Substitutions in a nanobody designed against glycine cleavage system protein H

The target was glycine cleavage system protein H from Bacilli.

Target sequence: MRKLANYLWVEQNGDEFTFIMTPELQDDIGTVGYVEFITKEGDQVEENQAILNLEASKTVLELQAPLAGTITAINKATEDAPEQLNSEKADESWVYKMTNVDQDAYDKLPEA

Starting nanobody (VHH), numbered sequentially rather than by an antibody scheme: EVQLVESGGGLVQAGGSLRLSCVASGITELSRIMAWYRQPPGNERDWVATILSKPPNYADSVKGRFTVSRDNAKNTLYLQMNSLEPEDTATYYCWDVKREIWGQGTLVTVSS

Structure prediction before any mutation:
């Protein structure tokens, strides 16, 4: 089941939540040319805390966490190959993963 | 025809405040991602702020002094500018990211 939060897809697998670029976000911002993660594995983040900065052909955008939790992975390869965030393949366009997410908060998110 | 019209610019002394508005017409709602840019005299257009969700993200040069907000019922984007400095002198533009539409601009002049 995919949920939608802050213009990203959110998928749960056990206790881990993966945040993925949506086609809508990709279309709105255009080609991503620069990615800089502000967070790293192990960081505790609050709701609305900044995760990464990106620069795309149509805008500069800071992606923020829609849910609080602990970062378990960032897609570090996108700092060297930012265009992965424009991919149709989720294994390329995923952005970050978290654990320790409030299940009730996730359950209240709209389905994608 | 979709149009963005900025207003609220003018002459203000250093340390003063101004509130800019950007009103959209020809559409039923603002795009999800909206931005403010500014163009200092004789210079290129610089990014000021982007809003997708709260909080908005800001350029370092304006962080803590400028606040972006939006009123979707009025199709209006706002820029509250406090503690203005002469370096803030520029024509300010709103930008509809998805539609790729610039407003006409509003001039802000900050005197010392």
């Amino acid at each position: 089941m995919r949920k939608l939060a802050n213009y990203l897809w959110v998928e749960q697998n056990g206790d881990e939540f993966t945040f993925i670029m949506t086609p809508e976000l990709q279309d709105d911002i255009g080609t991503v040319g620069y990615v800089e993660f502000i967070t790293k594995e192990g960081d505790q983040v609050e709701e609305n805390q900044a995760i990464l900065n990106l620069e795309a052909s149509k805008t500069v955008l800071e992606l923020q966490a829609p849910l609080a939790g602990t970062i378990t992975a960032i897609n570090k390869a996108t700092e060297d190959a930012p265009e992965q965030l424009n991919s149709e393949k989720a294994d390329e366009s995923w952005v970050y993963k978290m654990t320790n997410v409030d299940q009730d908060a996730y359950d209240k998110l709209p389905e994608a | 025809e979709v149009q963005l019209v900025e207003s609220g610019g003018g002459l203000v002394q250093a340390g003063g405040s101004l509130r800019l508005s950007c009103v959209a017409s020809g559409i039923t709602e603002l795009s999800r991602i909206m931005a403010w840019y500014r163009q200092p005299p004789g210079n290129e257009r610089d990014w000021v702020a982007t809003i997708l969700s709260k909080p908005p993200n800001y350029a370092d040069s304006v962080k803590g002094r400028f606040t972006v907000s939006r009123d979707n019922a009025k199709n209006t984007l706002y820029l509250q500018m406090n503690s203005l400095e002469p370096e803030d002198t520029a024509t300010y533009y709103c930008w509809d990211v998805k539609r790729e539409i610039w407003g006409q601009g509003t001039l802000v002049t900050v005197s010392s």

All structures and substitution effects described here were computational predictions, and none was measured.

Candidate 1, T50S+E100D, was predicted to be severely damaging relative to the starting design, the initial reference. In the nanobody, CDR2 residue T50 had hydrogen-bonded to the backbone of target V60, and CDR3 residue E100 had formed a salt bridge with target K58. Both substitutions kept the functional group while removing a carbon, yet no reliable complex was obtained, leaving the cause unresolved.

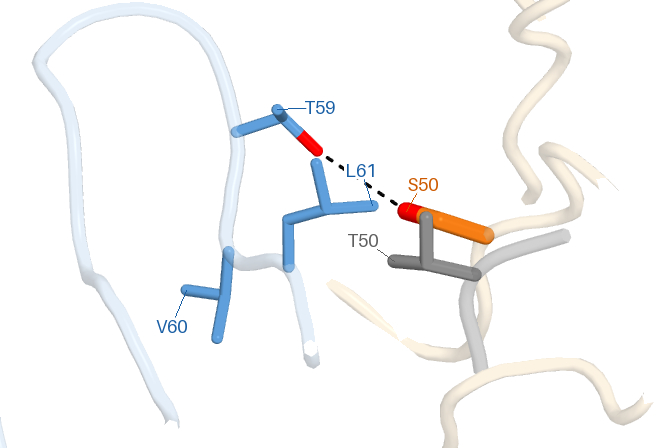
T50S near target T59, V60 and L61, with the old side chain in gray, the new one in orange and target residues in blue. In every panel, a dashed line is a polar contact in that particular model; only those that persist from model to model count as bonds in the text.

Candidate 2, I33Y+E100F, also gave a large predicted loss. I33, in CDR1, had rested against target Y7. The candidate could not be placed with confidence, but tyrosine may have been too bulky there, and phenylalanine could not pair with the charge of target K58.

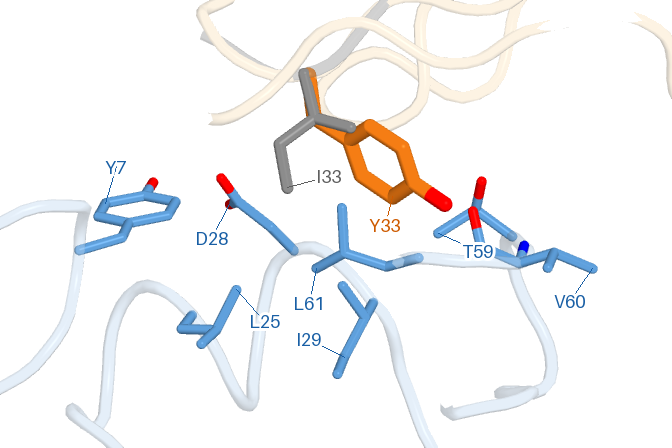
I33Y, overlaid on the earlier design's pose, with target Y7, L25, D28 and L61.

Candidate 3, S53D+N57S, was a better predicted binder and became the reference. Within CDR2, D53 touched target N6 without the hydrogen bond that serine had made, and S57 kept the contact with target E62. Nanobody T50 gained a hydrogen bond to target T59. The smaller residue at 57 may have let the loop settle against this strand, although neither substitution was tested alone.

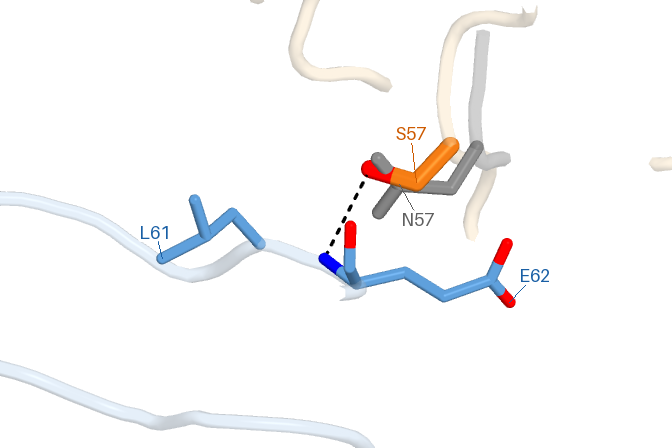
N57S beside target L61 and E62.

For candidate 4, I33L+S57T, the prediction was a large loss. The new side chains still met target Y7 and E62, respectively. Nanobody K54 replaced D53 against target N6, and P55 stopped packing against target Q64. Altered branching may have shifted CDR2, but these modest changes did not clearly explain so large an effect.

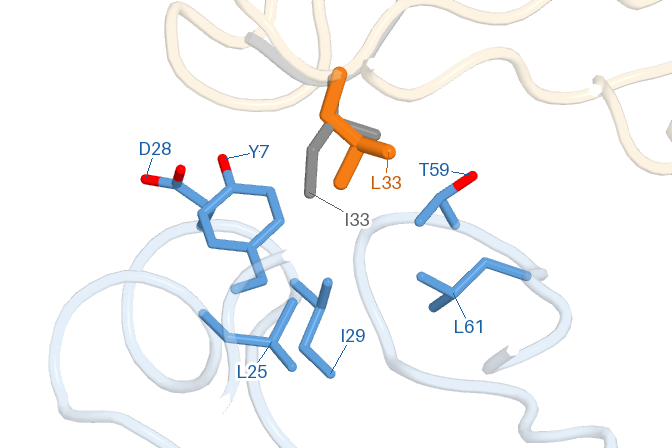
I33L among target Y7, L25, I29 and L61.

Candidate 5, K54G, was predicted to be harmless but offered no gain, and was not kept. Lysine and glycine alike only grazed target N48 and Q64, suggesting that this CDR2 side chain contributed little to the interface.

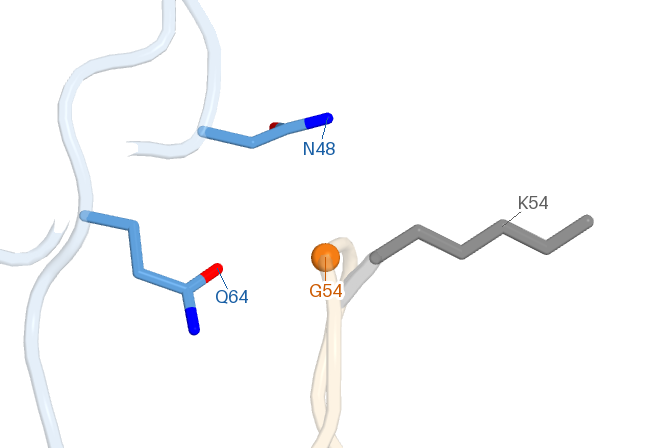
K54G near target N48 and Q64.

Candidate 6, P56I+V97D, was a much poorer predicted binder. Position 56 stayed at the margin of the interface. In CDR3, V97 had lain against target K58 and T59, whereas aspartate reached only K58. The hydrogen bond from nanobody T50 to target T59 also disappeared, as did CDR2 contacts with target N6 and N48. A charge in place of a nonpolar packing group was a plausible cause, though P56I may have contributed.

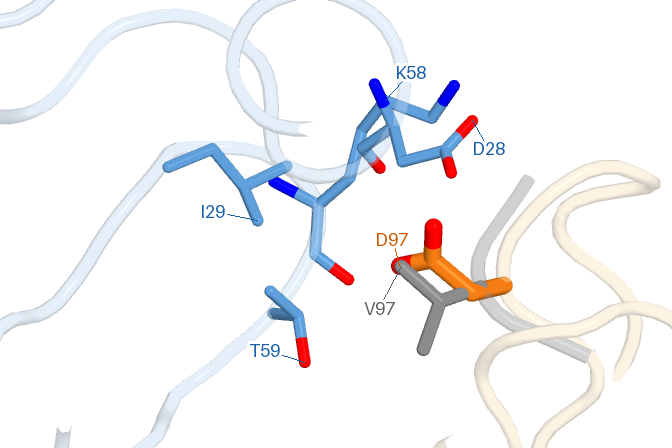
V97D with target D28, I29, K58 and T59.

Candidate 7, P56T+K98F, was predicted to be harmful. Phenylalanine still touched target D28 but could not reproduce the salt bridge made by K98 of CDR3. The backbone hydrogen bond to target Q64 passed from nanobody P55 to T56, and nanobody K63 gained a salt bridge with target E62. That new pairing apparently did not offset the losses, which included contacts with target N6 and N48.

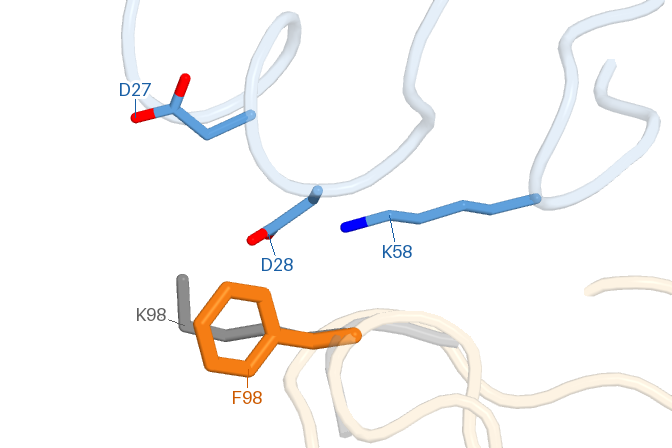
K98F beside target D27, D28 and K58.

Candidate 8, P55L+V97Y, produced a large predicted loss. Nanobody P55 had contacted target N48 and Q64, and V97 had fitted against target K58 and T59. Either larger side chain might have crowded its site, but the modelled complex was too uncertain to show this.

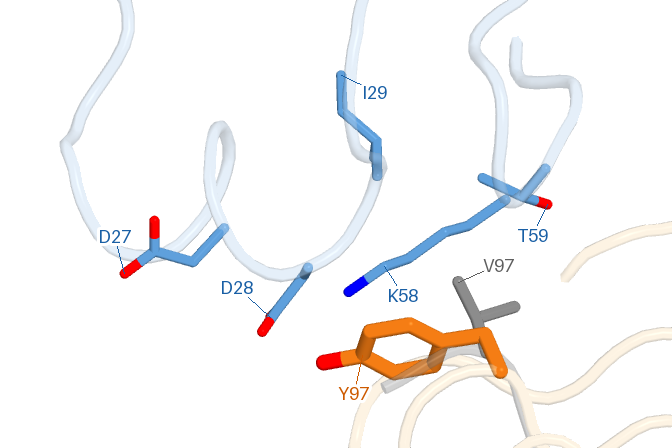
V97Y among target D28, I29, K58 and T59.

Candidate 9, K98S+E100G, was predicted to be highly damaging. S98 offered target D28 a hydrogen bond in place of a salt bridge, and G100 made no stable contact where glutamate had paired with target K58. Removing both charge pairs from CDR3 probably accounted for the loss, though their separate shares were unknown.

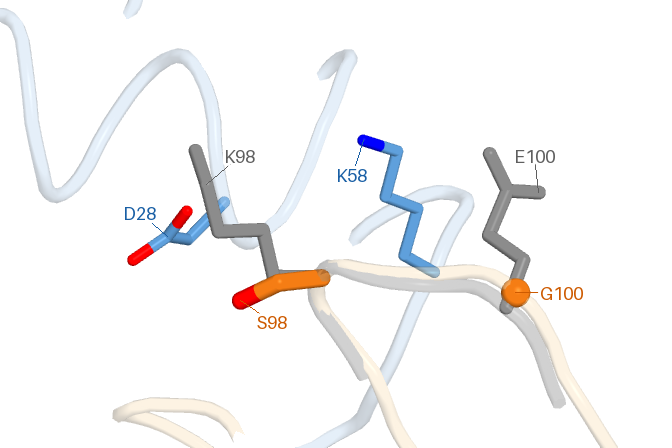
K98S and E100G with target D28 and K58.

Candidate 10, L52V+P55V, was predicted to be advantageous and replaced the reference. V52 kept the contact with target Y7, while V55 lay against target Q64 but no longer N48. The backbone of nanobody P56 took over the hydrogen bond to Q64, S57 reached target L61, and R32 formed a salt bridge with target E24, although D53 left target N6. Removing the proline at 55 may have let CDR2 follow the target strand more closely.

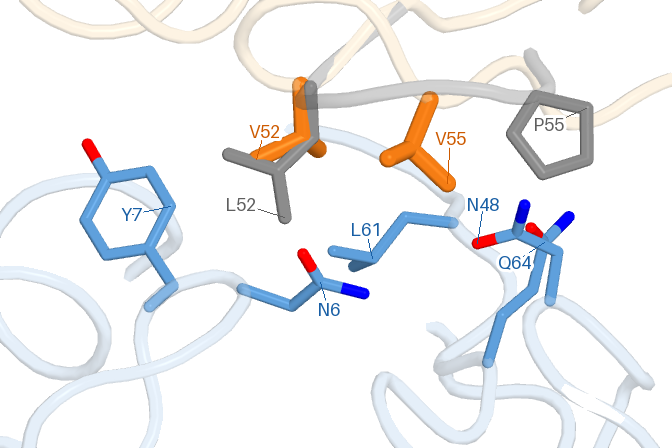
P55V and L52V with target Y7, N48, L61 and Q64.

Candidate 11, P56V+S57N, led to a large predicted loss. V56 lacked the backbone hydrogen bond to target Q64. N57 still touched target E62, but lost both the hydrogen bond that serine had made to its backbone and the contact with target L61. This fitted a preference for a rigid proline followed by a small hydroxyl-bearing residue, without separating the two effects.

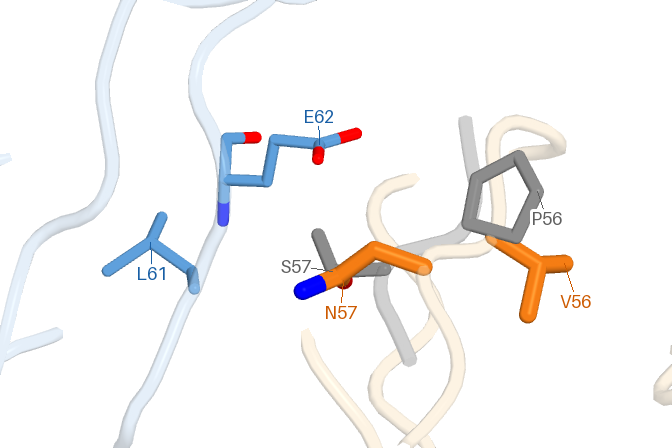
S57N and P56V near target L61 and E62.

Candidate 12, V97D alone, was predicted to be strongly harmful. Aspartate lost the contact with target T59 and placed a negative charge near target D28. Nanobody K98 no longer packed against D28, and T50 lost its hydrogen bond to T59. Charge repulsion and poorer packing were the likely reasons, and this substitution could by itself have explained the result for candidate 6.

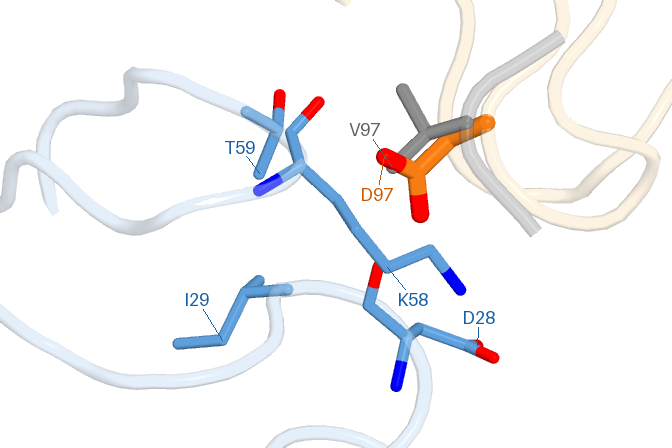
V97D near target D28, K58 and T59.

Candidate 13, the reversion V52L, gave a predicted gain and was adopted as the reference. Both residues contacted target Y7, and the salt bridge between nanobody R32 and target E24 was lost, so the contacts did not explain the improvement. The longer leucine may simply have filled the space better. Since this candidate differed from candidate 3 only by P55V, that substitution appeared responsible for the gain in candidate 10.

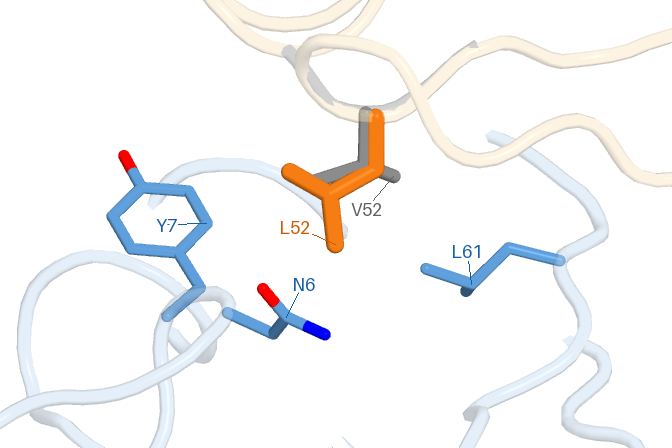
V52L beside target N6, Y7 and L61.

Candidate 14, L52W+S57Y, was a far poorer predicted binder. W52 extended beyond target Y7 to L25, L61 and L63, and Y57 hydrogen-bonded to target N53. However, the hydrogen bonds to target Q64 and the E62 backbone were lost, along with packing between nanobody T50 and target L61. The aromatic rings touched more of the target but may have pushed CDR2 away from the strand.

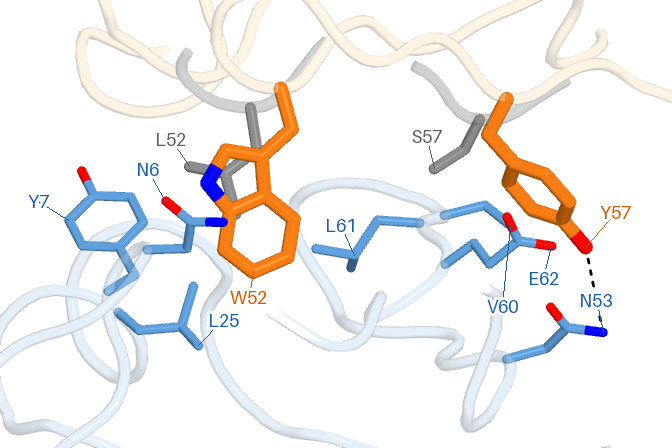
L52W and S57Y with target Y7, L25, N53, L61 and E62.

Candidate 15, L52P+V97R, was predicted to be very damaging. L52 had rested on target Y7, and V97 had packed against target K58 and T59 while bonding to K58 through its backbone. No trustworthy arrangement emerged. Proline may have distorted CDR2, and arginine may have been too long for a site suited to valine, despite the nearby acidic target D28.

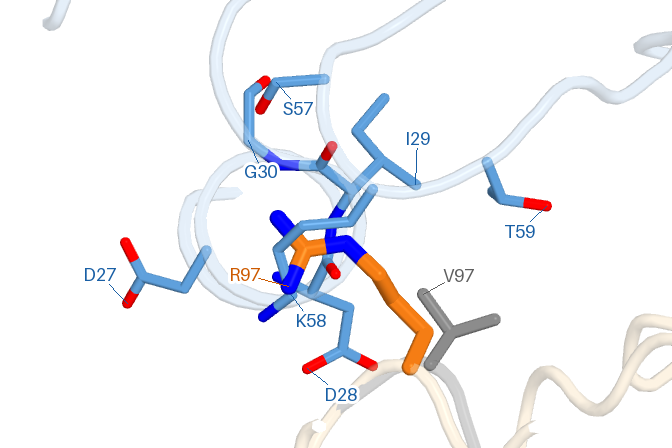
V97R, overlaid on the earlier design's pose, with target D28, I29, K58 and T59.

With candidate 16, L52F+K98P, the predicted loss was again large. F52 added contacts with target L25 and L61, but nanobody V55 and S57 stopped packing against target Q64 and L61, respectively. Proline, with neither a charge nor a backbone NH, lost the salt bridge to target D28 and the backbone hydrogen bond to target K58. The return of the salt bridge from nanobody R32 to target E24 did not compensate.

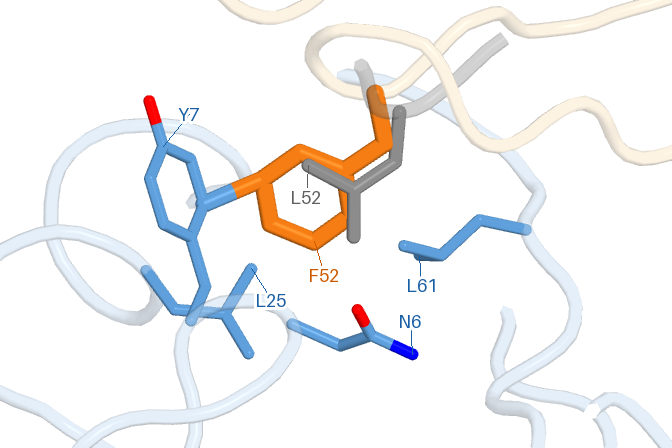
L52F among target N6, Y7, L25 and L61.

Candidate 17, K98R, was predicted to be tolerated, and the reference was unchanged. Arginine preserved the salt bridge with target D28, although the backbone hydrogen bond to target K58 and the contact between nanobody T50 and target L61 were lost. Positive charge therefore seemed to matter more at 98 than the exact side chain.

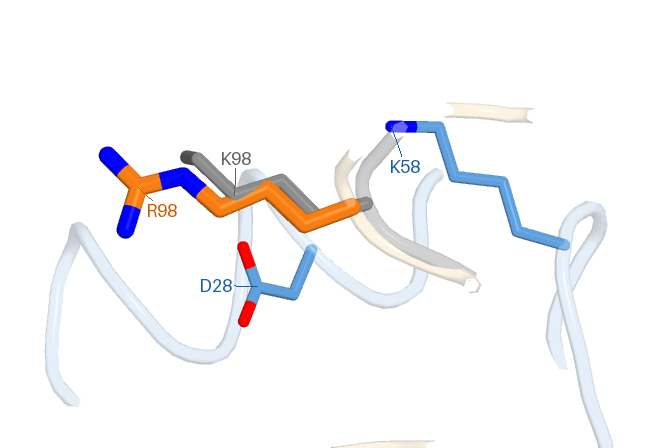
K98R with target D28 and K58.

Candidate 18, R32V+I33A, was a poorer predicted binder. V32 still met target Y7, but A33 had no lasting target contact. Nanobody L52 reached target L25 and D53 reached Y7, perhaps only partly replacing the packing that isoleucine had supplied.

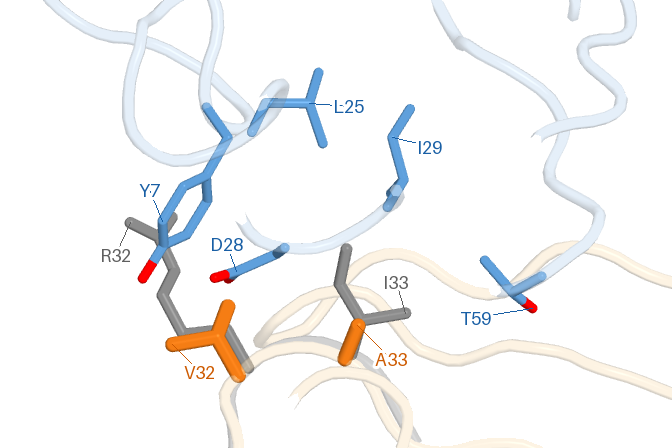
I33A and R32V with target Y7, L25 and I29.

The best design overall was candidate 13, which carried S53D+P55V+N57S. It was a far better predicted binder than the starting nanobody, and its interface was modelled with confidence.

Final nanobody sequence: EVQLVESGGGLVQAGGSLRLSCVASGITELSRIMAWYRQPPGNERDWVATILDKVPSYADSVKGRFTVSRDNAKNTLYLQMNSLEPEDTATYYCWDVKREIWGQGTLVTVSS

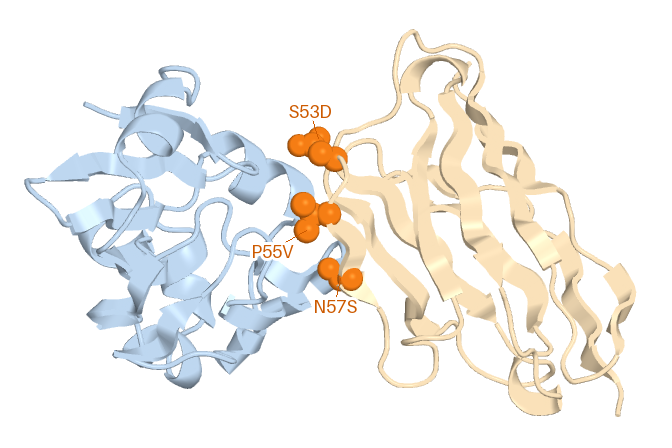
The final complex, with the target in pale blue, the nanobody in pale orange and side chains that differ from the start as orange spheres.

Taken together, the predictions favored a binder that followed the target from K58 to Q64. Nanobody T50, S57 and W95 hydrogen-bonded to the backbone of target V60, E62 and K58, respectively, and framework W47 covered V60. Valine at 55 lay against target Q64, beside a proline at 56 whose backbone bonded to the same residue. Nanobody R32, I33 and L52 met target Y7, with leucine preferred over valine at 52. In CDR3, the predictions favored a compact nonpolar residue at 97, lysine or arginine at 98 facing target D28, and glutamate at 100 facing target K58. Position 54 tolerated loss of its side chain.

The clearest predicted liability was aspartate at 97. Aromatic residues at 33, 52, 57 or 97, replacement of P56, and removal of either CDR3 charge also accompanied predicted losses, although only in paired substitutions. Close fit and matched charges appeared to count for more than added bulk.